Substitutions in an antibody Fv against a proton-translocating NAD(P)(+) transhydrogenase

The target was a proton-translocating NAD(P)(+) transhydrogenase sequence from a Gammaproteobacteria bacterium: MQIFFPKEETNEIRATILPEVAKKFIDLGIEVSVETGLGDKVFVSDDLYAQAGAKICNDSNEALSGADIVCKINKPSSNQVALLKKNAIFVSFLDPFNEERTSF

The starting Fv, numbered sequentially along each chain, was: VH: EVQLVESGGGLVKPGGSLKLSCAASGFTFSDYKSSWVRQSPEKRLEWVAEVASFSGRKYYPDTLTGRFTISRDNAKNTLYLEMTSLRSEDTAMYYCASERGRFYYWGQGTLVTVSA VL: DIVMTQSPSSLAVSVGEKVTMSCRSSQSLYYDELGILLLAWFQQKPGQSPKMLIYWASNRASGVPDRFTGSGSGTDFTLTISSVQAEDLAVYYCKQDLLPYTFGGGTKLEIK

Here is the predicted structure of the unmutated complex.
Amino acid sequence: MQIFFPKEETNEIRATILPEVAKKFIDLGIEVSVETGLGDKVFVSDDLYAQAGAKICNDSNEALSGADIVCKINKPSSNQVALLKKNAIFVSFLDPFNEERTSF
Amino acid sequence: EVQLVESGGGLVKPGGSLKLSCAASGFTFSDYKSSWVRQSPEKRLEWVAEVASFSGRKYYPDTLTGRFTISRDNAKNTLYLEMTSLRSEDTAMYYCASERGRFYYWGQGTLVTVSA
Amino acid sequence: DIVMTQSPSSLAVSVGEKVTMSCRSSQSLYYDELGILLLAWFQQKPGQSPKMLIYWASNRASGVPDRFTGSGSGTDFTLTISSVQAEDLAVYYCKQDLLPYTFGGGTKLEIK
Repeated sequence: MQIFFPKEETNEIRATILPEVAKKFIDLGIEVSVETGLGDKVFVSDDLYAQAGAKICNDSNEALSGADIVCKINKPSSNQVALLKKNAIFVSFLDPFNEERTSF
Repeated sequence: EVQLVESGGGLVKPGGSLKLSCAASGFTFSDYKSSWVRQSPEKRLEWVAEVASFSGRKYYPDTLTGRFTISRDNAKNTLYLEMTSLRSEDTAMYYCASERGRFYYWGQGTLVTVSA
Repeated sequence: DIVMTQSPSSLAVSVGEKVTMSCRSSQSLYYDELGILLLAWFQQKPGQSPKMLIYWASNRASGVPDRFTGSGSGTDFTLTISSVQAEDLAVYYCKQDLLPYTFGGGTKLEIK
């Protein structure tokens, strides 16, 4: 299972995942990739994600199209939705009472 | 056509060593995490080892740690399992597997028999 | 380790009958952070390697016929074959997908 965490919009100051949580997923056999700069606004470098075992992705479009699961805080843009493949599941944490799943 | 072809099985005495190979073709091997799963004569399936696609991180069940080593060579599209200190309970059909979400591929298996 | 228990251990049915088999885990397989059920079903026909039928409890793998349906929640999971075919003679295994991975003991389906 491969999960991608794209960078949030410029007005979002939170990060979807921190390196210690990424390490927990990786220890369970879940492969994690994060977009470069995901932790910038919380002062977490790409190197800390890589040390946890995550892949640093420079091409968000490629990562979105190849991921099994994509996790974001905010709802995806129309462009991001268009890049998701038929089998991809999208999870949004903006709705704390429900998680959204999109099968494409 | 997707193929996973295991080789290197055979008859080994207890305490011996064996190295299994798995040749992959027909898919982008480096995008898949790959594993070894064995099936006992009683038909029980047991996960043996896994290597991540991204990090190359290796995982083992506690009972096999220190005896078995998984490795991969993406340039050769090949997965390996090095087994040492073999015991009679390691007798099984050893399958190579590669997975990515909804895709889960198995090889045909290679038989390892550990017998005095 | 998560213990996976399958029942029945074997059953025999006629072509066209509905078959239900169960898999129970010693812990919930609902991974709350991702909202998914980490359970897969595999089919092993005589003399063949296993083949994935169902992933994430209810999703059919590519090329798997519609007669195969996975369902369940938490710790209790079911594989259903709505109208058994002669080619469905196999052992069926469930597997939980968190390290360390564990398999159930299998359910052998025989065709009368």

All structures and binding effects described here were computed, and none should be taken as an experimental measurement.

Round 1. Predicted binding after heavy S53Y + light Y31Q was weaker. Heavy S53, in CDR-H2, had hydrogen-bonded to target E31, on a strand, through both backbone and side chain. Tyrosine lay against target Q2 and E31 but made neither bond. In CDR-L1, light Y31 had covered the hydrophobic target residues F25, L28 and I30, whereas the polar glutamine reached only F25. Either loss could have been responsible, and the starting design remained the incumbent.

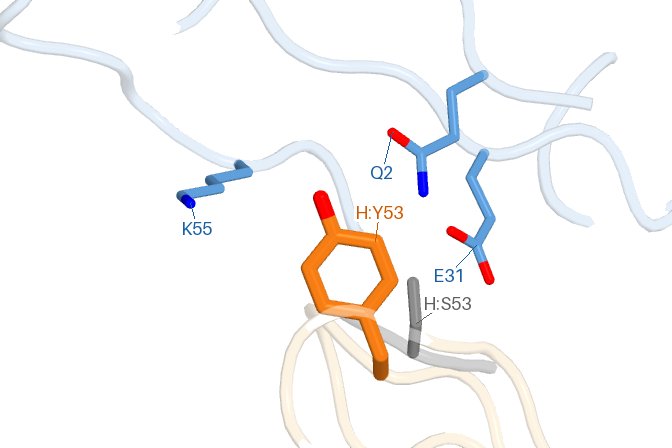
Heavy S53Y near target Q2, E31 and K55, with the old side chain in gray, the new one in orange and target residues in blue. In every panel, a dashed line is a polar contact in that particular model; the discussion ignores those that don't recur across predictions.

Round 2. Against the target, heavy F54Y + light G35I made for an essentially unchanged binder in the model. Heavy F54, in CDR-H2, had rested against target Q2, E31, V32 and K55, with a backbone hydrogen bond to E31. Tyrosine gave up that bond and the Q2 contact, but it met target A54 and hydrogen-bonded to the backbones of V32 and G53. Light I35, in CDR-L1, only grazed target E100 and R101, where glycine had made no lasting contact. Gains and losses may have cancelled, and neither substitution was kept.

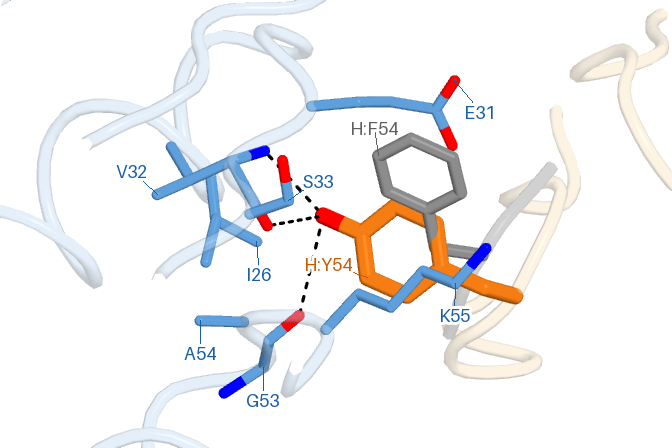
Heavy F54Y among target E31, V32, G53, A54 and K55.

Round 3. Heavy F54Y + light E33F left predicted affinity about where it was. This time the tyrosine touched only target A54 and K55, so its hydrogen bonds from the previous round looked unreliable. In CDR-L1, light E33 had lain against target F25, and phenylalanine extended that contact to C71 and F93. An aromatic ring should suit such nonpolar surroundings, but any benefit may have been offset by the reduced contact at heavy 54. The incumbent stayed.

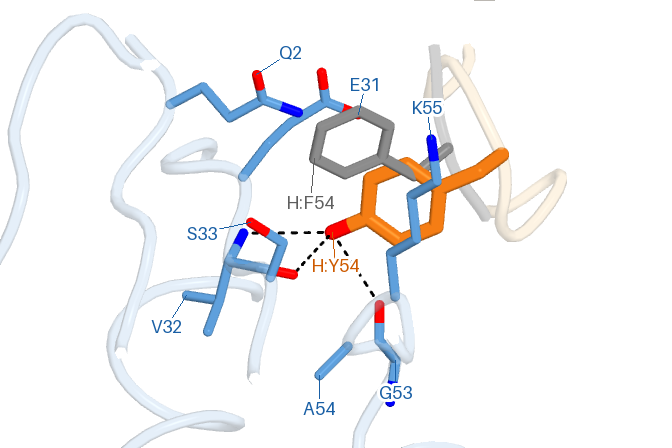
Heavy F54Y beside target Q2, E31, V32, A54 and K55.

Round 4. When heavy R102L + light E33L was introduced, the modelled complex was tighter. In CDR-H3, heavy R102 had merely brushed target N87, while leucine settled against target D68. Light L33 touched target F25 as glutamate had, but without placing a charge beside the ring. Elsewhere, heavy R100 lost its hold on target Q2 and light L34 its hold on M1. Removing poorly paired charges from the interface plausibly helped, although the contributions could not be separated. This variant became the incumbent.

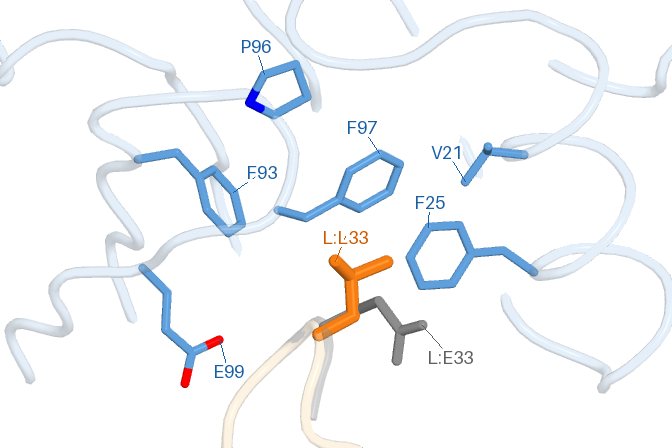
Light E33L with target V21, F25 and F93 among the surrounding residues.

Round 5. Heavy A52Y + heavy Y59V + light Y101V yielded a binder predicted to grip the target far less firmly than the incumbent. No reliable bound arrangement emerged, so only the old contacts offered clues. In CDR-H2, heavy A52 had sat at the edge of target E31, and heavy Y59 had hydrogen-bonded to the backbone of target I26. Light Y101, in CDR-L3, had skimmed target G29. Tyrosine may have been too large for heavy 52, and valine could not supply the side-chain hydrogen bond at heavy 59. All were discarded.

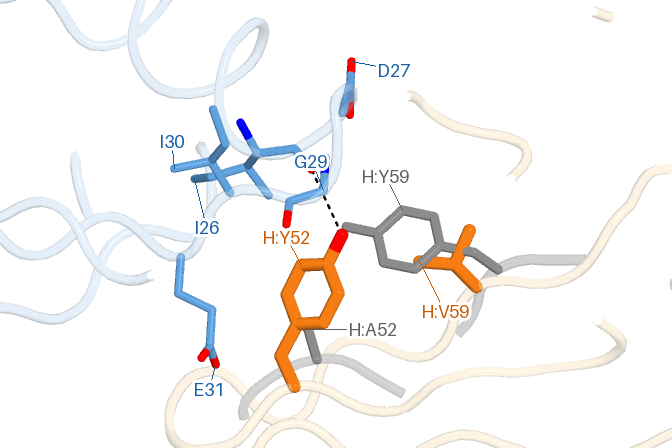
Heavy A52Y + heavy Y59V near target I26, D27, G29 and E31.

Round 6. Binding after light Y31G + light Y55K was computed to be much weaker, and the model could not place the variant with confidence. Light Y31 had been lying against F25 and L28 on a target helix, while light Y55, in the framework, had only slight contact with target N87. Glycine would leave the hydrophobic patch uncovered and could loosen CDR-L1, and lysine would add a charge at the rim of the interface. With the cause unresolved, the incumbent stood.

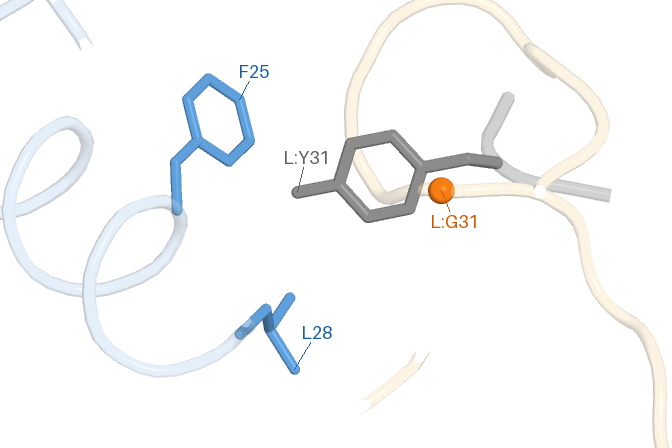
Light Y31G opposite target F25 and L28.

Round 7. Against the target, heavy G101L alone made for a worse predicted binder. This CDR-H3 glycine had been just within reach of D68 and K85, both in target loops. Leucine pressed against D68 but offered neither charged residue a polar partner. Covering a carboxylate with hydrocarbon can cost more in lost hydration than it returns in packing, which may have happened here. The substitution was dropped.

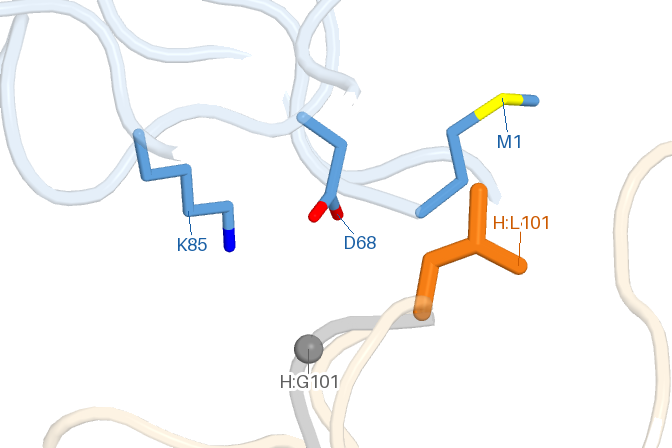
Heavy G101L near target M1, D68 and K85.

Round 8. Heavy G101S, also on its own, raised predicted affinity. Where glycine had made only glancing contacts, serine hydrogen-bonded to target K85 and to the backbone of target G66. Taken with the leucine result, this suggested that the site rewarded a small polar group able to engage its neighbours, and that simply filling the space was not enough. The serine variant became the incumbent.

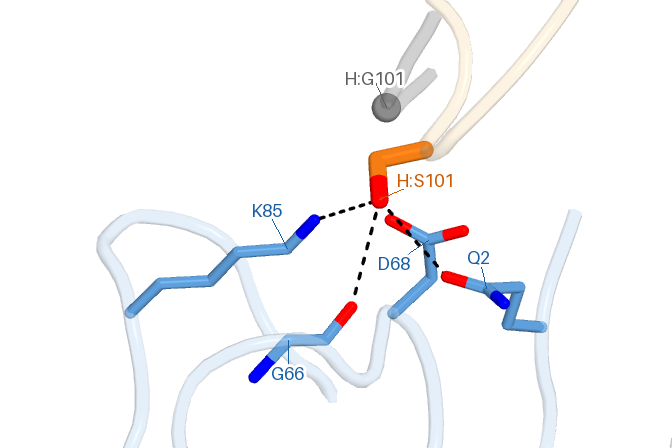
Heavy G101S with target Q2, G66, D68 and K85.

Round 9. When heavy K33Y was introduced, the predicted complex was far weaker. Heavy K33, in CDR-H1, had hydrogen-bonded to the backbone of target G29 and lain along target E31. The tyrosine variant had no dependable binding geometry. A slender, flexible, positively charged side chain suits a backbone carbonyl next to an acidic residue, and a rigid ring probably could not reproduce that fit. Because nothing else had changed, the loss could be assigned to this position, and lysine was retained.

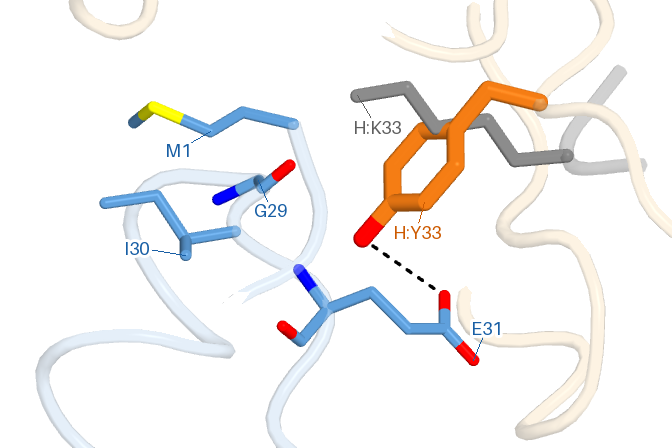
Heavy K33Y beside target M1, G29, I30 and E31.

Round 10. Heavy S53A + heavy R57K yielded a binder expected to hold the target more firmly than the incumbent. Alanine kept the backbone hydrogen bond to target E31, so the serine hydroxyl appeared dispensable. Also in CDR-H2, lysine preserved the arginine's salt bridge to target D27 and remained near the similarly charged K23. It traded contact with target I26 for a hydrogen bond to the backbone of target A52. Heavy F54 shifted away from target A54 and recovered its original contacts with E31 and V32, including the backbone bond, while heavy K33 eased off E31. The loop may have seated better against the strand, and both substitutions were carried forward.

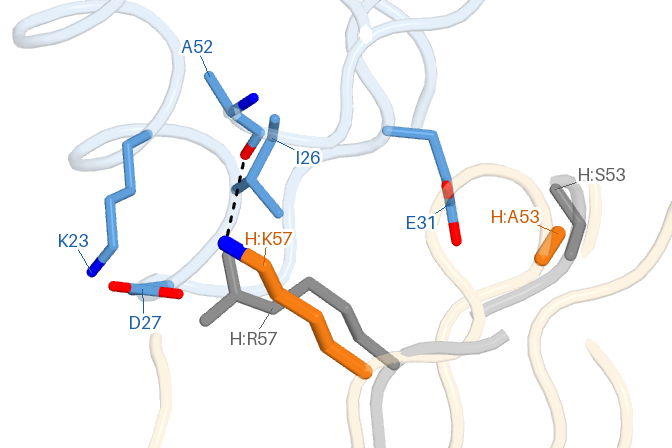
Heavy S53A + heavy R57K with target K23, I26, D27, E31 and A52.

Round 11. Predicted binding after heavy S55L + light L33K + light L34I was much weaker, with no trustworthy model of the complex. Heavy S55, in CDR-H2, had sat against target G53, where leucine might not fit. In CDR-L1, light L33 had been loosely touching target F25, V91 and R101, and light L34 had nestled among I3, F25 and I69. Lysine would bring a positive charge to a largely nonpolar patch near an arginine, and isoleucine's branching could disturb the neighbouring fit. These remained possibilities only, and the incumbent was unchanged.

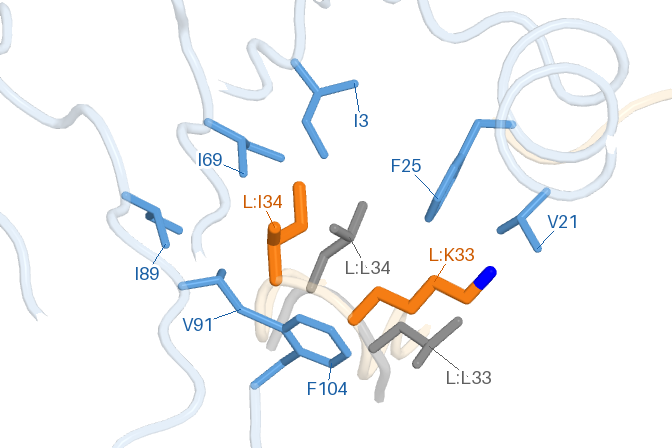
Light L33K + light L34I, laid onto the earlier design's pose, near target I3, F25, I69 and V91.

Round 12. Against the target, heavy F54L + heavy L102T + light L33M made for a far worse binder in the prediction. Heavy L54 kept most of the phenylalanine's contacts but lost target V32. Heavy T102 no longer engaged the target, whereas leucine had touched M1 and D68. Light M33 made firmer contact with target F25. Elsewhere, heavy S55 left target G53, and the hydrogen bonds from heavy K57 to target A52 and from heavy Y59 to target D27 disappeared. New contacts from heavy A52 to target E31, heavy S101 to D68 and light L34 to M1 did not compensate. Shrinking the side chains at heavy 54 and 102 may have loosened both loops, and the set was rejected.

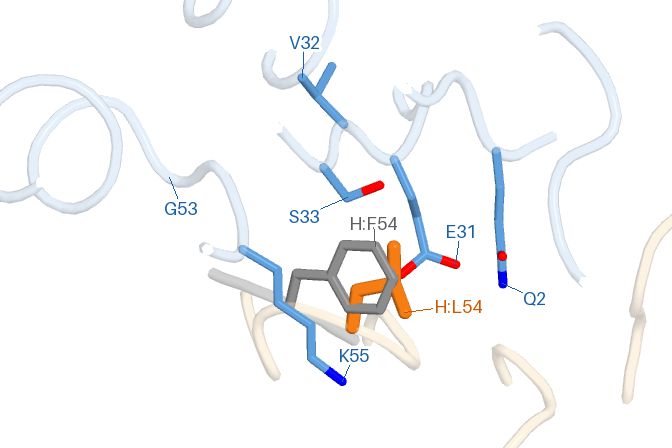
Heavy F54L against target Q2, E31, V32 and K55.

Round 13. Heavy E50K + heavy K57N + light L99M sharply lowered predicted affinity. The bound position was too uncertain to read new contacts from. Heavy E50, in CDR-H2, had only grazed target G29, but reversing its charge could have upset the loop's surroundings. Asparagine at heavy 57 could not form the salt bridge to target D27. Light L99, in CDR-L3, had rested on target L28 and G29 with a backbone-to-backbone hydrogen bond to L28, which methionine could in principle preserve. No single cause was established, and none of the substitutions was kept.

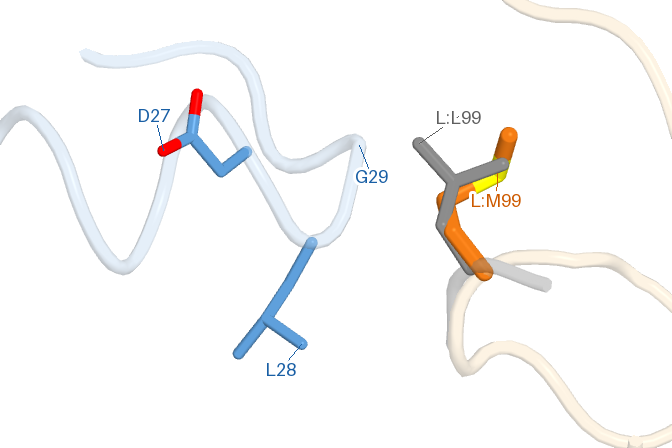
Light L99M next to target D27, L28 and G29.

Round 14. When light L33E + light L34P + light W56H was introduced, the computed complex was much weaker. Glutamate returned a charge to the vicinity of target F25 and F93. Proline lost F25 but touched target M1, I3, I69 and V91, and may have constrained CDR-L1. In CDR-L2, light W56 had spread across target M1, D68, I69 and I89, while the smaller histidine only skimmed M1, I69 and I89. CDR-H3 also suffered: heavy E99 and S101 lost their hydrogen bonds to the backbones of target M1 and G66, and heavy L102 left M1. Heavy A53 gained contact with target E31, but the region around M1 seemed to have loosened. The incumbent was retained.

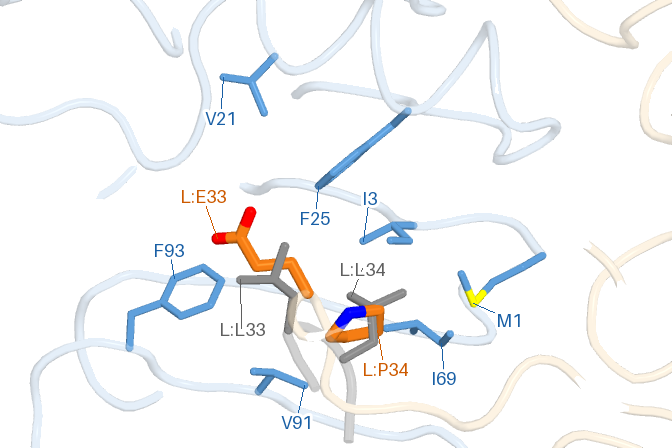
Light L33E + light L34P among target M1, I3, F25, I69, V91 and F93.

Round 15. Heavy R100K + light Y31L + light L98I yielded a binder modelled to grip more firmly than the incumbent. In CDR-H3, lysine made no consistent target contact, where arginine had brushed target Q2. Light L31 lightly touched target F25, L28 and I30 in place of tyrosine's closer contact with F25. Light I98, in CDR-L3, grazed target L28 just as leucine had. These contacts did not explain the gain, which may have come indirectly through CDR-H1: heavy D31 formed a backbone hydrogen bond to target Q2, heavy Y32 moved against Q2, and heavy K33 regained E31. Meanwhile, heavy Y59 lost contact with target D27, light W56 with D68, and heavy S101 its bond to G66. All three substitutions were kept.

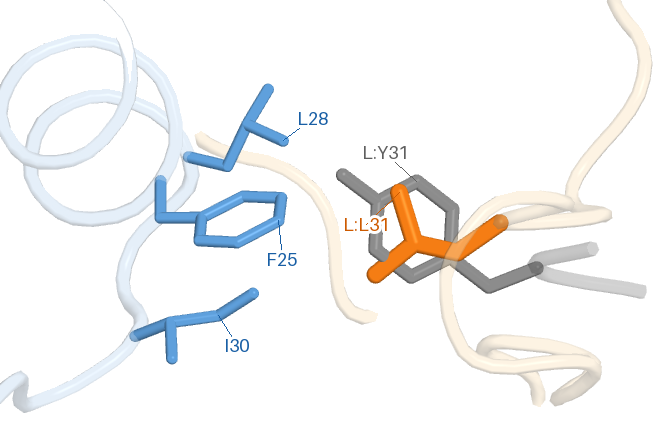
Light Y31L facing target F25, L28 and I30.

The best design combined heavy S53A + R57K + R100K + G101S + R102L with light Y31L + E33L + L98I. It had a confidently modelled interface and was predicted to bind far better than the starting Fv.

Its sequence was: VH: EVQLVESGGGLVKPGGSLKLSCAASGFTFSDYKSSWVRQSPEKRLEWVAEVAAFSGKKYYPDTLTGRFTISRDNAKNTLYLEMTSLRSEDTAMYYCASEKSLFYYWGQGTLVTVSA VL: DIVMTQSPSSLAVSVGEKVTMSCRSSQSLYLDLLGILLLAWFQQKPGQSPKMLIYWASNRASGVPDRFTGSGSGTDFTLTISSVQAEDLAVYYCKQDILPYTFGGGTKLEIK

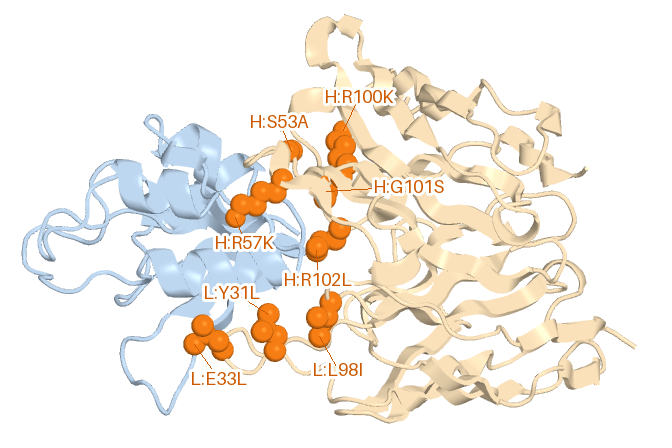
The whole final complex, with the target in pale blue, the binder in pale orange and side chains that differ from the start as orange spheres.

On the heavy chain, the predictions favored mostly polar recognition. The clearest preferences, each tested alone, were lysine at 33 to reach target G29 and E31, and a small hydrogen-bonding serine at 101 beside target K85. The best design also had a small residue at 53 and phenylalanine at 54, both bonded through their backbones to target E31, and a positive charge at 57 for target D27. Heavy D31 and Y32 held target Q2, while heavy E99 and L102 engaged target M1.

On the light chain, the predictions favored hydrophobic side chains: leucine at 33 against target F25, L34 against I3, I36 against M1, the broad W56 ring across M1, I69 and I89, and L99 on L28 and G29. They argued most directly against tyrosine at heavy 33 and leucine at heavy 101. With less certainty, since these substitutions came in combinations, they also disfavored bulk at heavy 52, 53 and 55, loss of the charge at heavy 57, smaller residues at heavy 102 or light 56, and glycine, polar or charged residues facing the hydrophobic patch around target F25.